# Redesigning a nanobody against a DUF721 domain-containing protein

The target was a DUF721 domain-containing protein from Bacteria candidate phyla.

Target sequence: MNEPVHISLILKKVMEQVEKKLVENSITEDINWEKIVGEDLAKGSKVVGKKGKKLIVKVADTCYMFELNRMKNIIIDKVNLKSKIQISDIKIIVSLEEF

Starting nanobody, numbered sequentially along the chain: EVQLVESGGGLVQAGESLRLSCAASGSISSLGSSGWYRQPPGKQREGVAAINSDGQTLYAESVKGRFAISKANAKNTVYLQMNSLRPEDTAVYYCKVYYGNRFYWGQGTQVTVSS

Predicted structure:
């Protein structure tokens, strides 16, 4: 067994995972994503965070990415109007694993 | 309601070509983003190619340079030209299109590439 250093690295990684999930949950609670993009687009997309004024959104595939890009300005306006969060851009990441 | 019908699948030898078609039925003024997906035997469905309403395309790395997606808006039809086919391209191929704030899926067409 690795001595104290190995255990502290594991605890640090666990704490980082917990903090990441808490930030994701807070942003998700502030943004009603389904009401912003609609039921069908929400089936393959989700807000996972915010970096500065950029909303971070994961999508299931390229078709979801294309549709969210087409609606990007509308989505920004709706988020800024209907939530406590203010954004100026959306960063879209394709990630099949999370859907 | 929109229905999608894929056609053009079949059994071919490695190195040959196939062209898949996906025709959308109904009174459709225009298609949104469209794509082709495939499910190899015993594996999860994966994206192959996509095209948006502006005609921009994206491809999976495994098919770049061999496959080409296109569409004929007047026919509400999406195509996948598959050249230089390999046994690993064997899969059920599905089309997916966006219309009326919904995604629709085709029923799938089998492509089998023998060595």
């Amino acid at each position: 067994m690795n001595e104290p250093v190995h255990i502290s690295l594991i605890l640090k990684k666990v704490m980082e995972q917990v903090e990441k999930k808490l930030v994701e949950n807070s942003i998700t609670e502030d943004i009603n994503w389904e009401k912003i993009v609609g039921e069908d687009l929400a089936k393959g997309s989700k807000v996972v965070g915010k970096k500065g004024k950029k909303l971070i959104v994961k999508v299931a595939d390229t078709c979801y990415m294309f549709e969210l890009n087409r609606m990007k300005n509308i989505i920004i306006d709706k988020v800024n109007l209907k939530s406590k969060i203010q954004i100026s851009d959306i960063k879209i990441i394709v990630s099949l694993e999370e859907f | 309601e929109v229905q999608l019908v894929e056609s053009g699948g079949g059994l071919v030898q490695a190195g040959e070509s196939l062209r898949l078609s996906c025709a959308a039925s109904g009174s459709i003024s225009s298609l949104g983003s469209s794509g082709w997906y495939r499910q190899p035997p015993g594996k999860q469905r994966e994206g192959v190619a996509a095209i948006n309403s502006d005609g921009q395309t994206l491809y999976a790395e495994s098919v770049k340079g061999r496959f080409a997606i296109s569409k004929a808006n007047a026919k509400n039809t999406v195509y996948l030209q598959m050249n230089s086919l390999r046994p690993e391209d064997t899969a059920v191929y599905y089309c997916k299109v966006y219309y009326g704030n919904r995604f629709y899926w085709g029923q799938g067409t089998q492509v089998t590439v023998s060595s």

All structures and outcomes described here were predicted by computer and assessed at the binding interface, rather than measured.

## Design 1: K96I/R102H

Computed binding went down sharply with K96I/R102H, both in the nanobody's CDR3 loop. K96 had formed a salt bridge with the target's D61, and R102 had rested against its D40. The variant had no reliable bound structure. Losing positive charge beside acidic residues was a plausible cause, though neither change was tested alone.

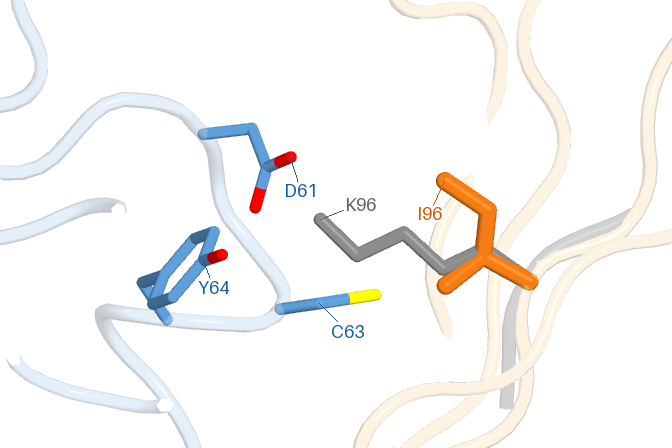
K96I overlaid on the baseline pose near target D61, C63 and Y64, with the old side chain gray, the new one orange and target residues blue. Only one of the repeated predictions is pictured each time, with dashes for its possible hydrogen bonds; only those that persist from model to model count as bonds in the text.

## Design 2: Y98N/N101F

Y98N/N101F, also in CDR3, was predicted to be severely damaging. Y98 had packed against target L41 and E67, while N101 only grazed target D40. No convincing complex emerged. Asparagine may have been too small and polar to replace the ring, but the added phenylalanine could also have contributed.

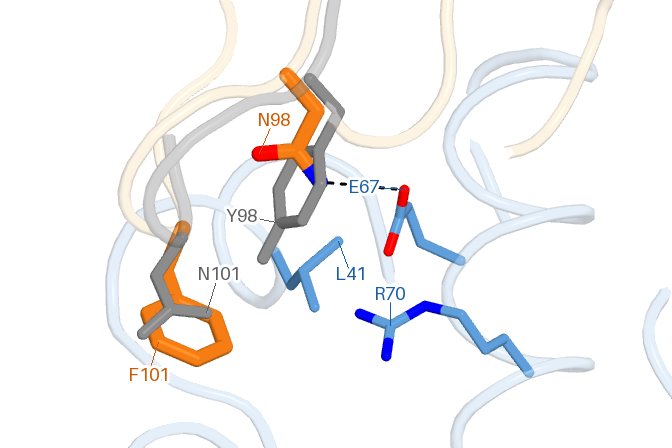
Y98N/N101F with target L41, E67 and R70.

## Design 3: N52S/Y98F

With N52S in CDR2 and Y98F in CDR3, computed binding went up, and this design became the baseline. S52 still met target F66, F98 still lay against target L41 and E67, and the nanobody's Q56 gained contact with F66. Phenylalanine keeps tyrosine's ring without its hydroxyl, which may have suited the nonpolar L41. Alternatively, the smaller serine may have let CDR2 settle closer.

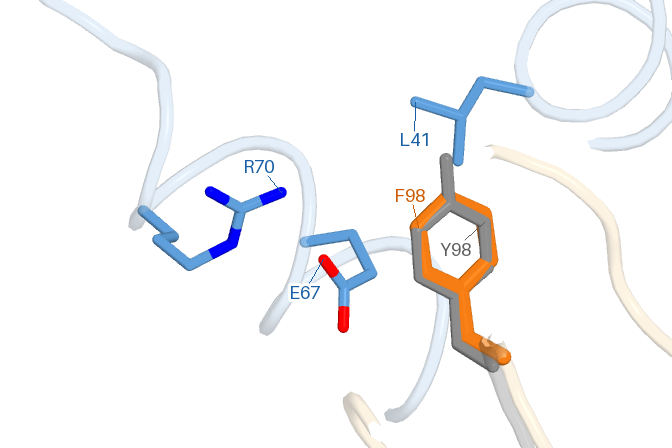
Y98F with target L41, E67 and R70.

## Design 4: S34I/K96V

S34I/K96V sent computed binding far down. S34, in CDR1, had only brushed target C63, whereas K96 had packed against that cysteine and paired with target D61. The variant could not be placed confidently. Valine cannot form a salt bridge, so the lysine's loss was again suspect, as was the bulkier residue at 34.

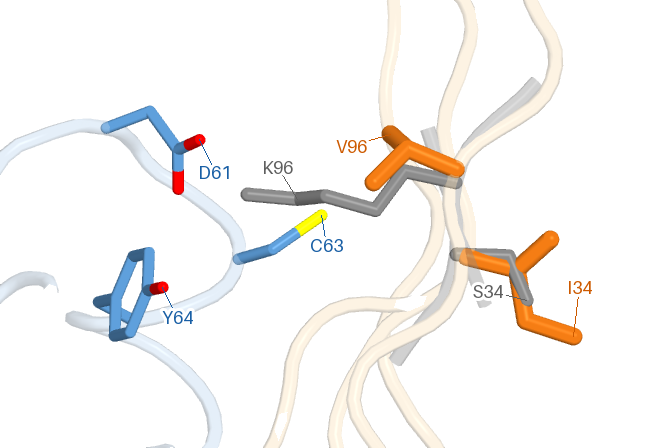
S34I/K96V overlaid on the baseline pose near target D61, C63 and Y64.

## Design 5: G35V/I51L/Q56V/L58Q

The combination G35V/I51L/Q56V/L58Q was predicted to be highly damaging. In CDR2, Q56 and L58 had leaned on target F66, with L58 also reaching target T62. G35 and I51 had lightly touched the target's C63 and F66, respectively. Valine may have crowded the space at 35, but without a dependable pose the cause stayed unclear.

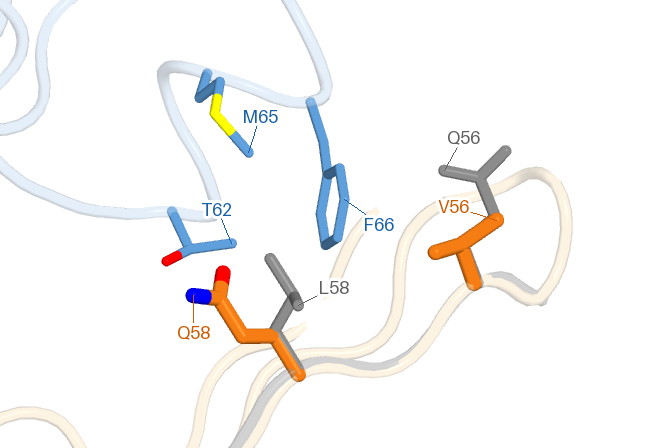
Q56V/L58Q overlaid on the baseline pose near target T62, M65 and F66.

## Design 6: N101G

N101G was predicted to be tolerated, with computed binding about level. Asparagine and glycine both made only glancing contact with target D40, suggesting that this CDR3 side chain contributed little. The baseline stayed as it was.

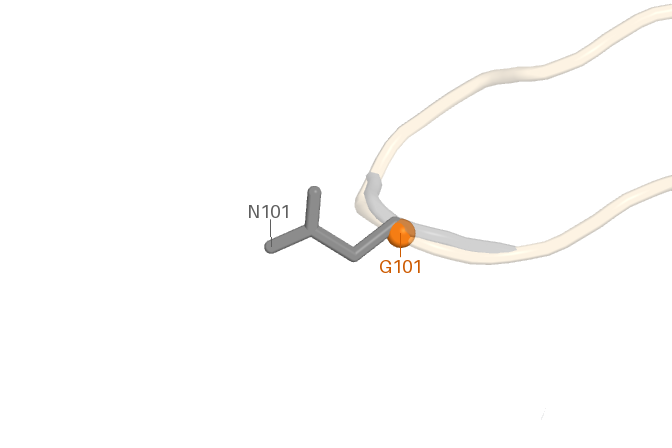
N101G, with no target residue close enough to be drawn.

## Design 7: R102P

Computed binding dropped steeply with R102P alone. The arginine had lain against target D40, and the proline variant had no trustworthy pose. Proline removes the positive charge and restricts the backbone, so it may also have disturbed neighboring F103, whose backbone hydrogen-bonded to D40.

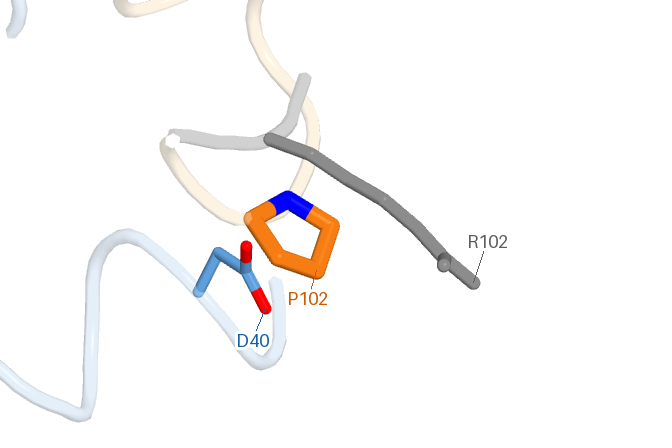
R102P overlaid on the baseline pose near target D40.

## Design 8: S33L/S34A/F98H/N101S

S33L/S34A/F98H/N101S was predicted to be very damaging. S33, in CDR1, had nestled among target C63, F66 and E67, hydrogen-bonding to E67 and the C63 backbone. F98 had covered target L41 and E67, while S34 and N101 were peripheral. The bound arrangement became uncertain. Leucine was perhaps too large for its site, or histidine too polar beside L41.

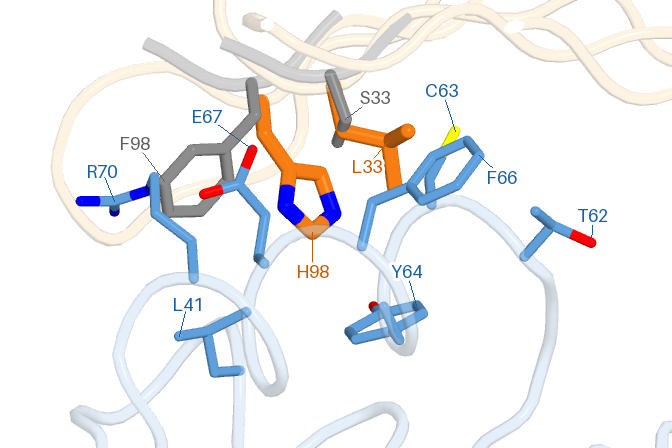
S33L/F98H overlaid on the baseline pose near target residues including L41, C63, F66 and E67.

## Design 9: I28V/S29T/L58G/N101G

I28V/S29T/L58G/N101G was predicted to be advantageous, and all four changes entered the baseline. CDR1 positions 28 and 29 had no consistent target contact before or after, and 101 still skimmed target D40. In CDR2, L58G gave up packing against target T62 and F66, leaving only a faint touch on F66. These contacts did not explain the gain.

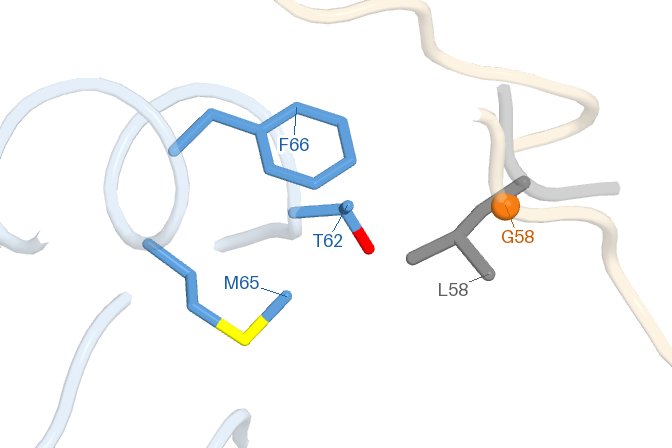
L58G with target T62, M65 and F66.

## Design 10: S34L

S34L, in CDR1, brought computed binding down. Leucine hardly reached target C63, just like the serine before it, so the contacts offered no clear explanation. The larger side chain added no useful packing and may have fitted poorly within the nanobody itself.

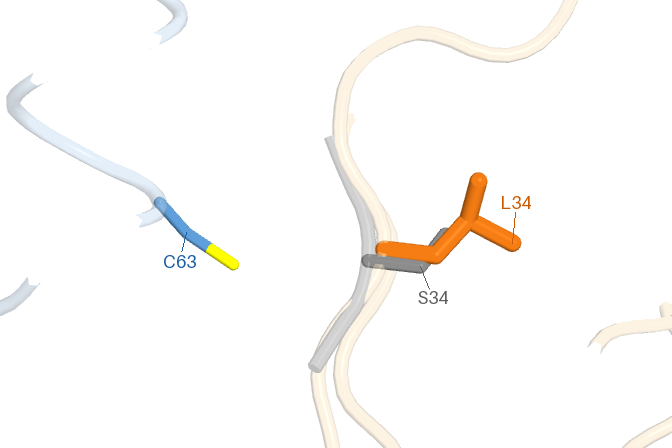
S34L with target C63.

## Design 11: G32R/A50L/G101R/F103Y

With G32R/A50L/G101R/F103Y, computed binding went down heavily. F103, in CDR3, had packed against target L41, C63 and Y64, and A50, in CDR2, against target T62 and F66. G32 had grazed target E67 and R70, and G101 target D40. No reliable complex was predicted. Every change added bulk, making crowding plausible, and arginines near acidic residues did not rescue the design.

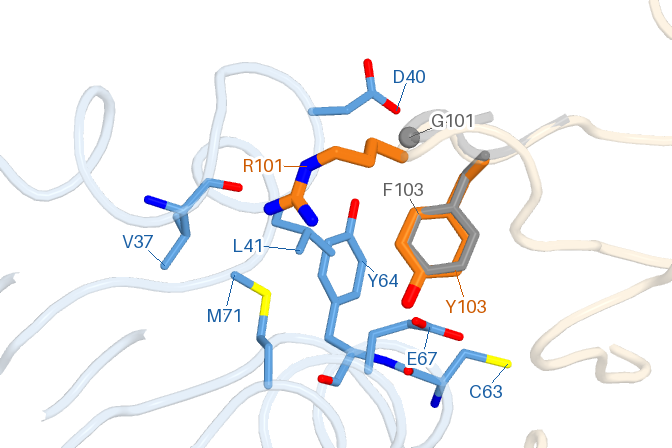
G101R/F103Y overlaid on the baseline pose near target residues including D40, L41, C63 and Y64.

## Design 12: G35F/F98V

The pair G35F/F98V was predicted to be strongly damaging. G35, in CDR1, had scarcely touched target C63, while F98 had rested on target L41 and E67. The variant's placement was doubtful. Valine may have lacked the ring's reach, and a new ring at 35 may have had no room.

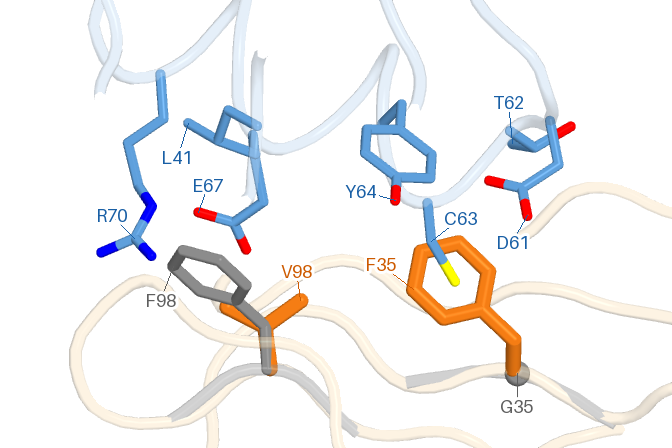
G35F/F98V overlaid on the baseline pose near target residues including L41, C63 and E67.

## Design 13: S33A

Computed binding rose with S33A, which joined the baseline. This CDR1 alanine kept the packing against target C63, F66 and E67 and the backbone hydrogen bond to E67. It lost the serine side chain's hydrogen bonds to E67 and the C63 backbone. Burying a hydroxyl means stripping away its water, and those bonds may not have repaid that cost.

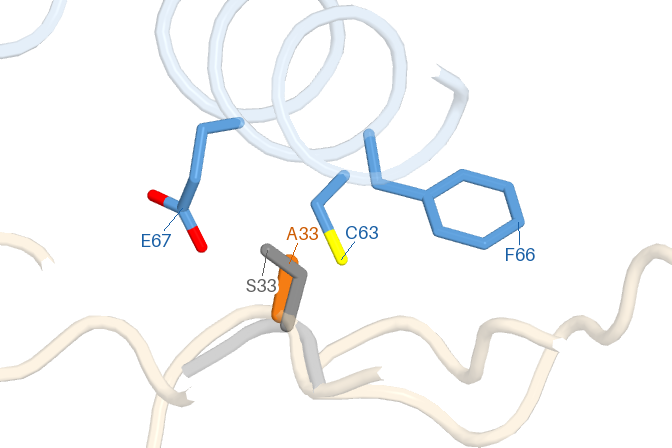
S33A with target C63, F66 and E67.

## Design 14: A33S/S52N/F98Y/G100S

A33S/S52N/F98Y/G100S drove computed binding far down. S33 recovered its hydrogen bonds, N52 still met target F66, and Y98 still met target L41 and E67. Position 100, in CDR3, made no lasting contact either way. The contacts alone did not explain the drop, but undoing the advantageous changes of designs 3 and 13 probably contributed.

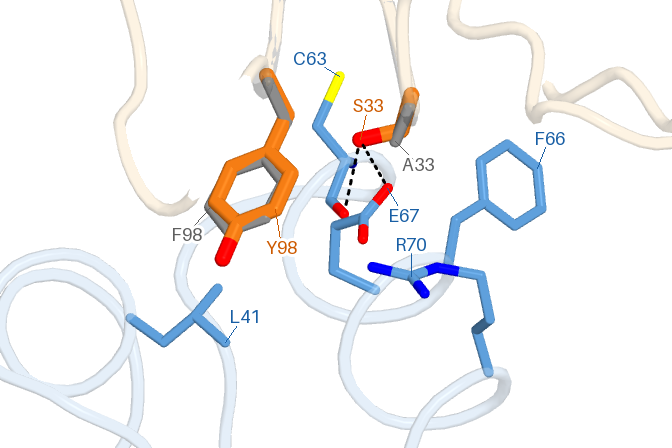
A33S/F98Y with target L41, C63, F66, E67 and R70.

## Design 15: S34D/R102F

S34D/R102F was predicted to be damaging. Position 34 remained in marginal contact with target C63, and F102 lay against target D40 as arginine had. Together the changes made the nanobody more negative, which may have been unfavorable opposite the target's acidic D40, D61 and E67.

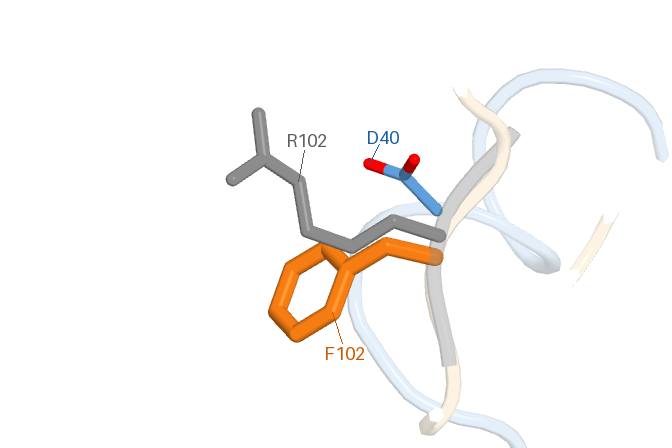
R102F with target D40.

## Design 16: I51T/S52E/T57G/G58S

Computed binding fell sharply with the CDR2 changes I51T/S52E/T57G/G58S. E52 still packed against target F66 and T51 still brushed it, but G57 lost its light contact and S58 only grazed target T62 and F66. The nanobody's unchanged Q56 also lost its packing on F66. A charged glutamate may have suited that nonpolar ring poorly, or the loop may have shifted.

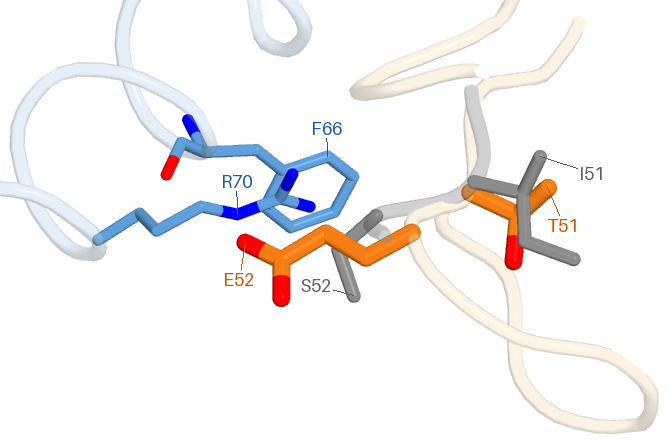
I51T/S52E with target F66 and R70.

## The best design

Design 13 was the best overall, carrying I28V/S29T/S33A/N52S/L58G/Y98F/N101G. Its computed binding was far above that of the starting nanobody, although its interface was predicted with only moderate confidence.

Final sequence: EVQLVESGGGLVQAGESLRLSCAASGSVTSLGASGWYRQPPGKQREGVAAISSDGQTGYAESVKGRFAISKANAKNTVYLQMNSLRPEDTAVYYCKVFYGGRFYWGQGTQVTVSS

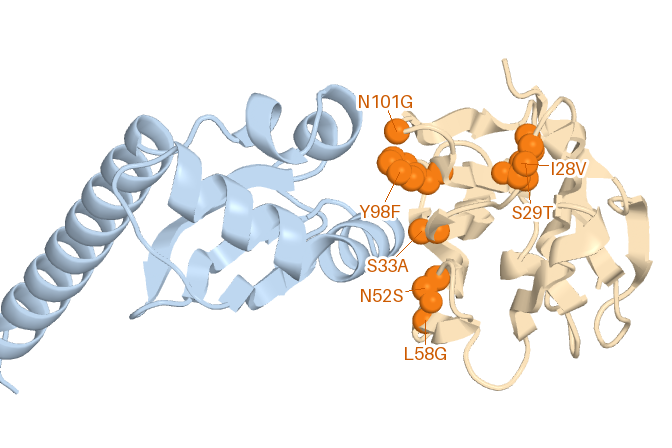
The final complex, with the target pale blue, the nanobody pale orange and side chains that differ from the start as orange spheres.

## What this target wants from a binder

The predictions favored polar partners for the target's aspartates. The nanobody's K96 and framework residue Y37 engaged target D61, while R102 and the F103 backbone met target D40. Every design that replaced K96 or R102 lost computed binding, which suggests keeping both positive.

Aromatic rings covered the target's nonpolar surface, with the nanobody's F98 against target L41 and E67, and F103 against target L41, C63 and Y64. Around target C63 and F66, the favored design used small residues, A33, A50, S52 and G58, with Q56 also reaching F66. Among these, only the preference for alanine over serine at 33 was isolated.

The predictions argued most directly against proline at 102 and leucine at 34. More tentatively, because these changes came in groups, they disfavored bulk at 33, 35 and 50, glutamate at 52, and smaller or more polar replacements for F98. Overall, they favored compact CDR1 and CDR2 side chains beside an aromatic, positively charged CDR3.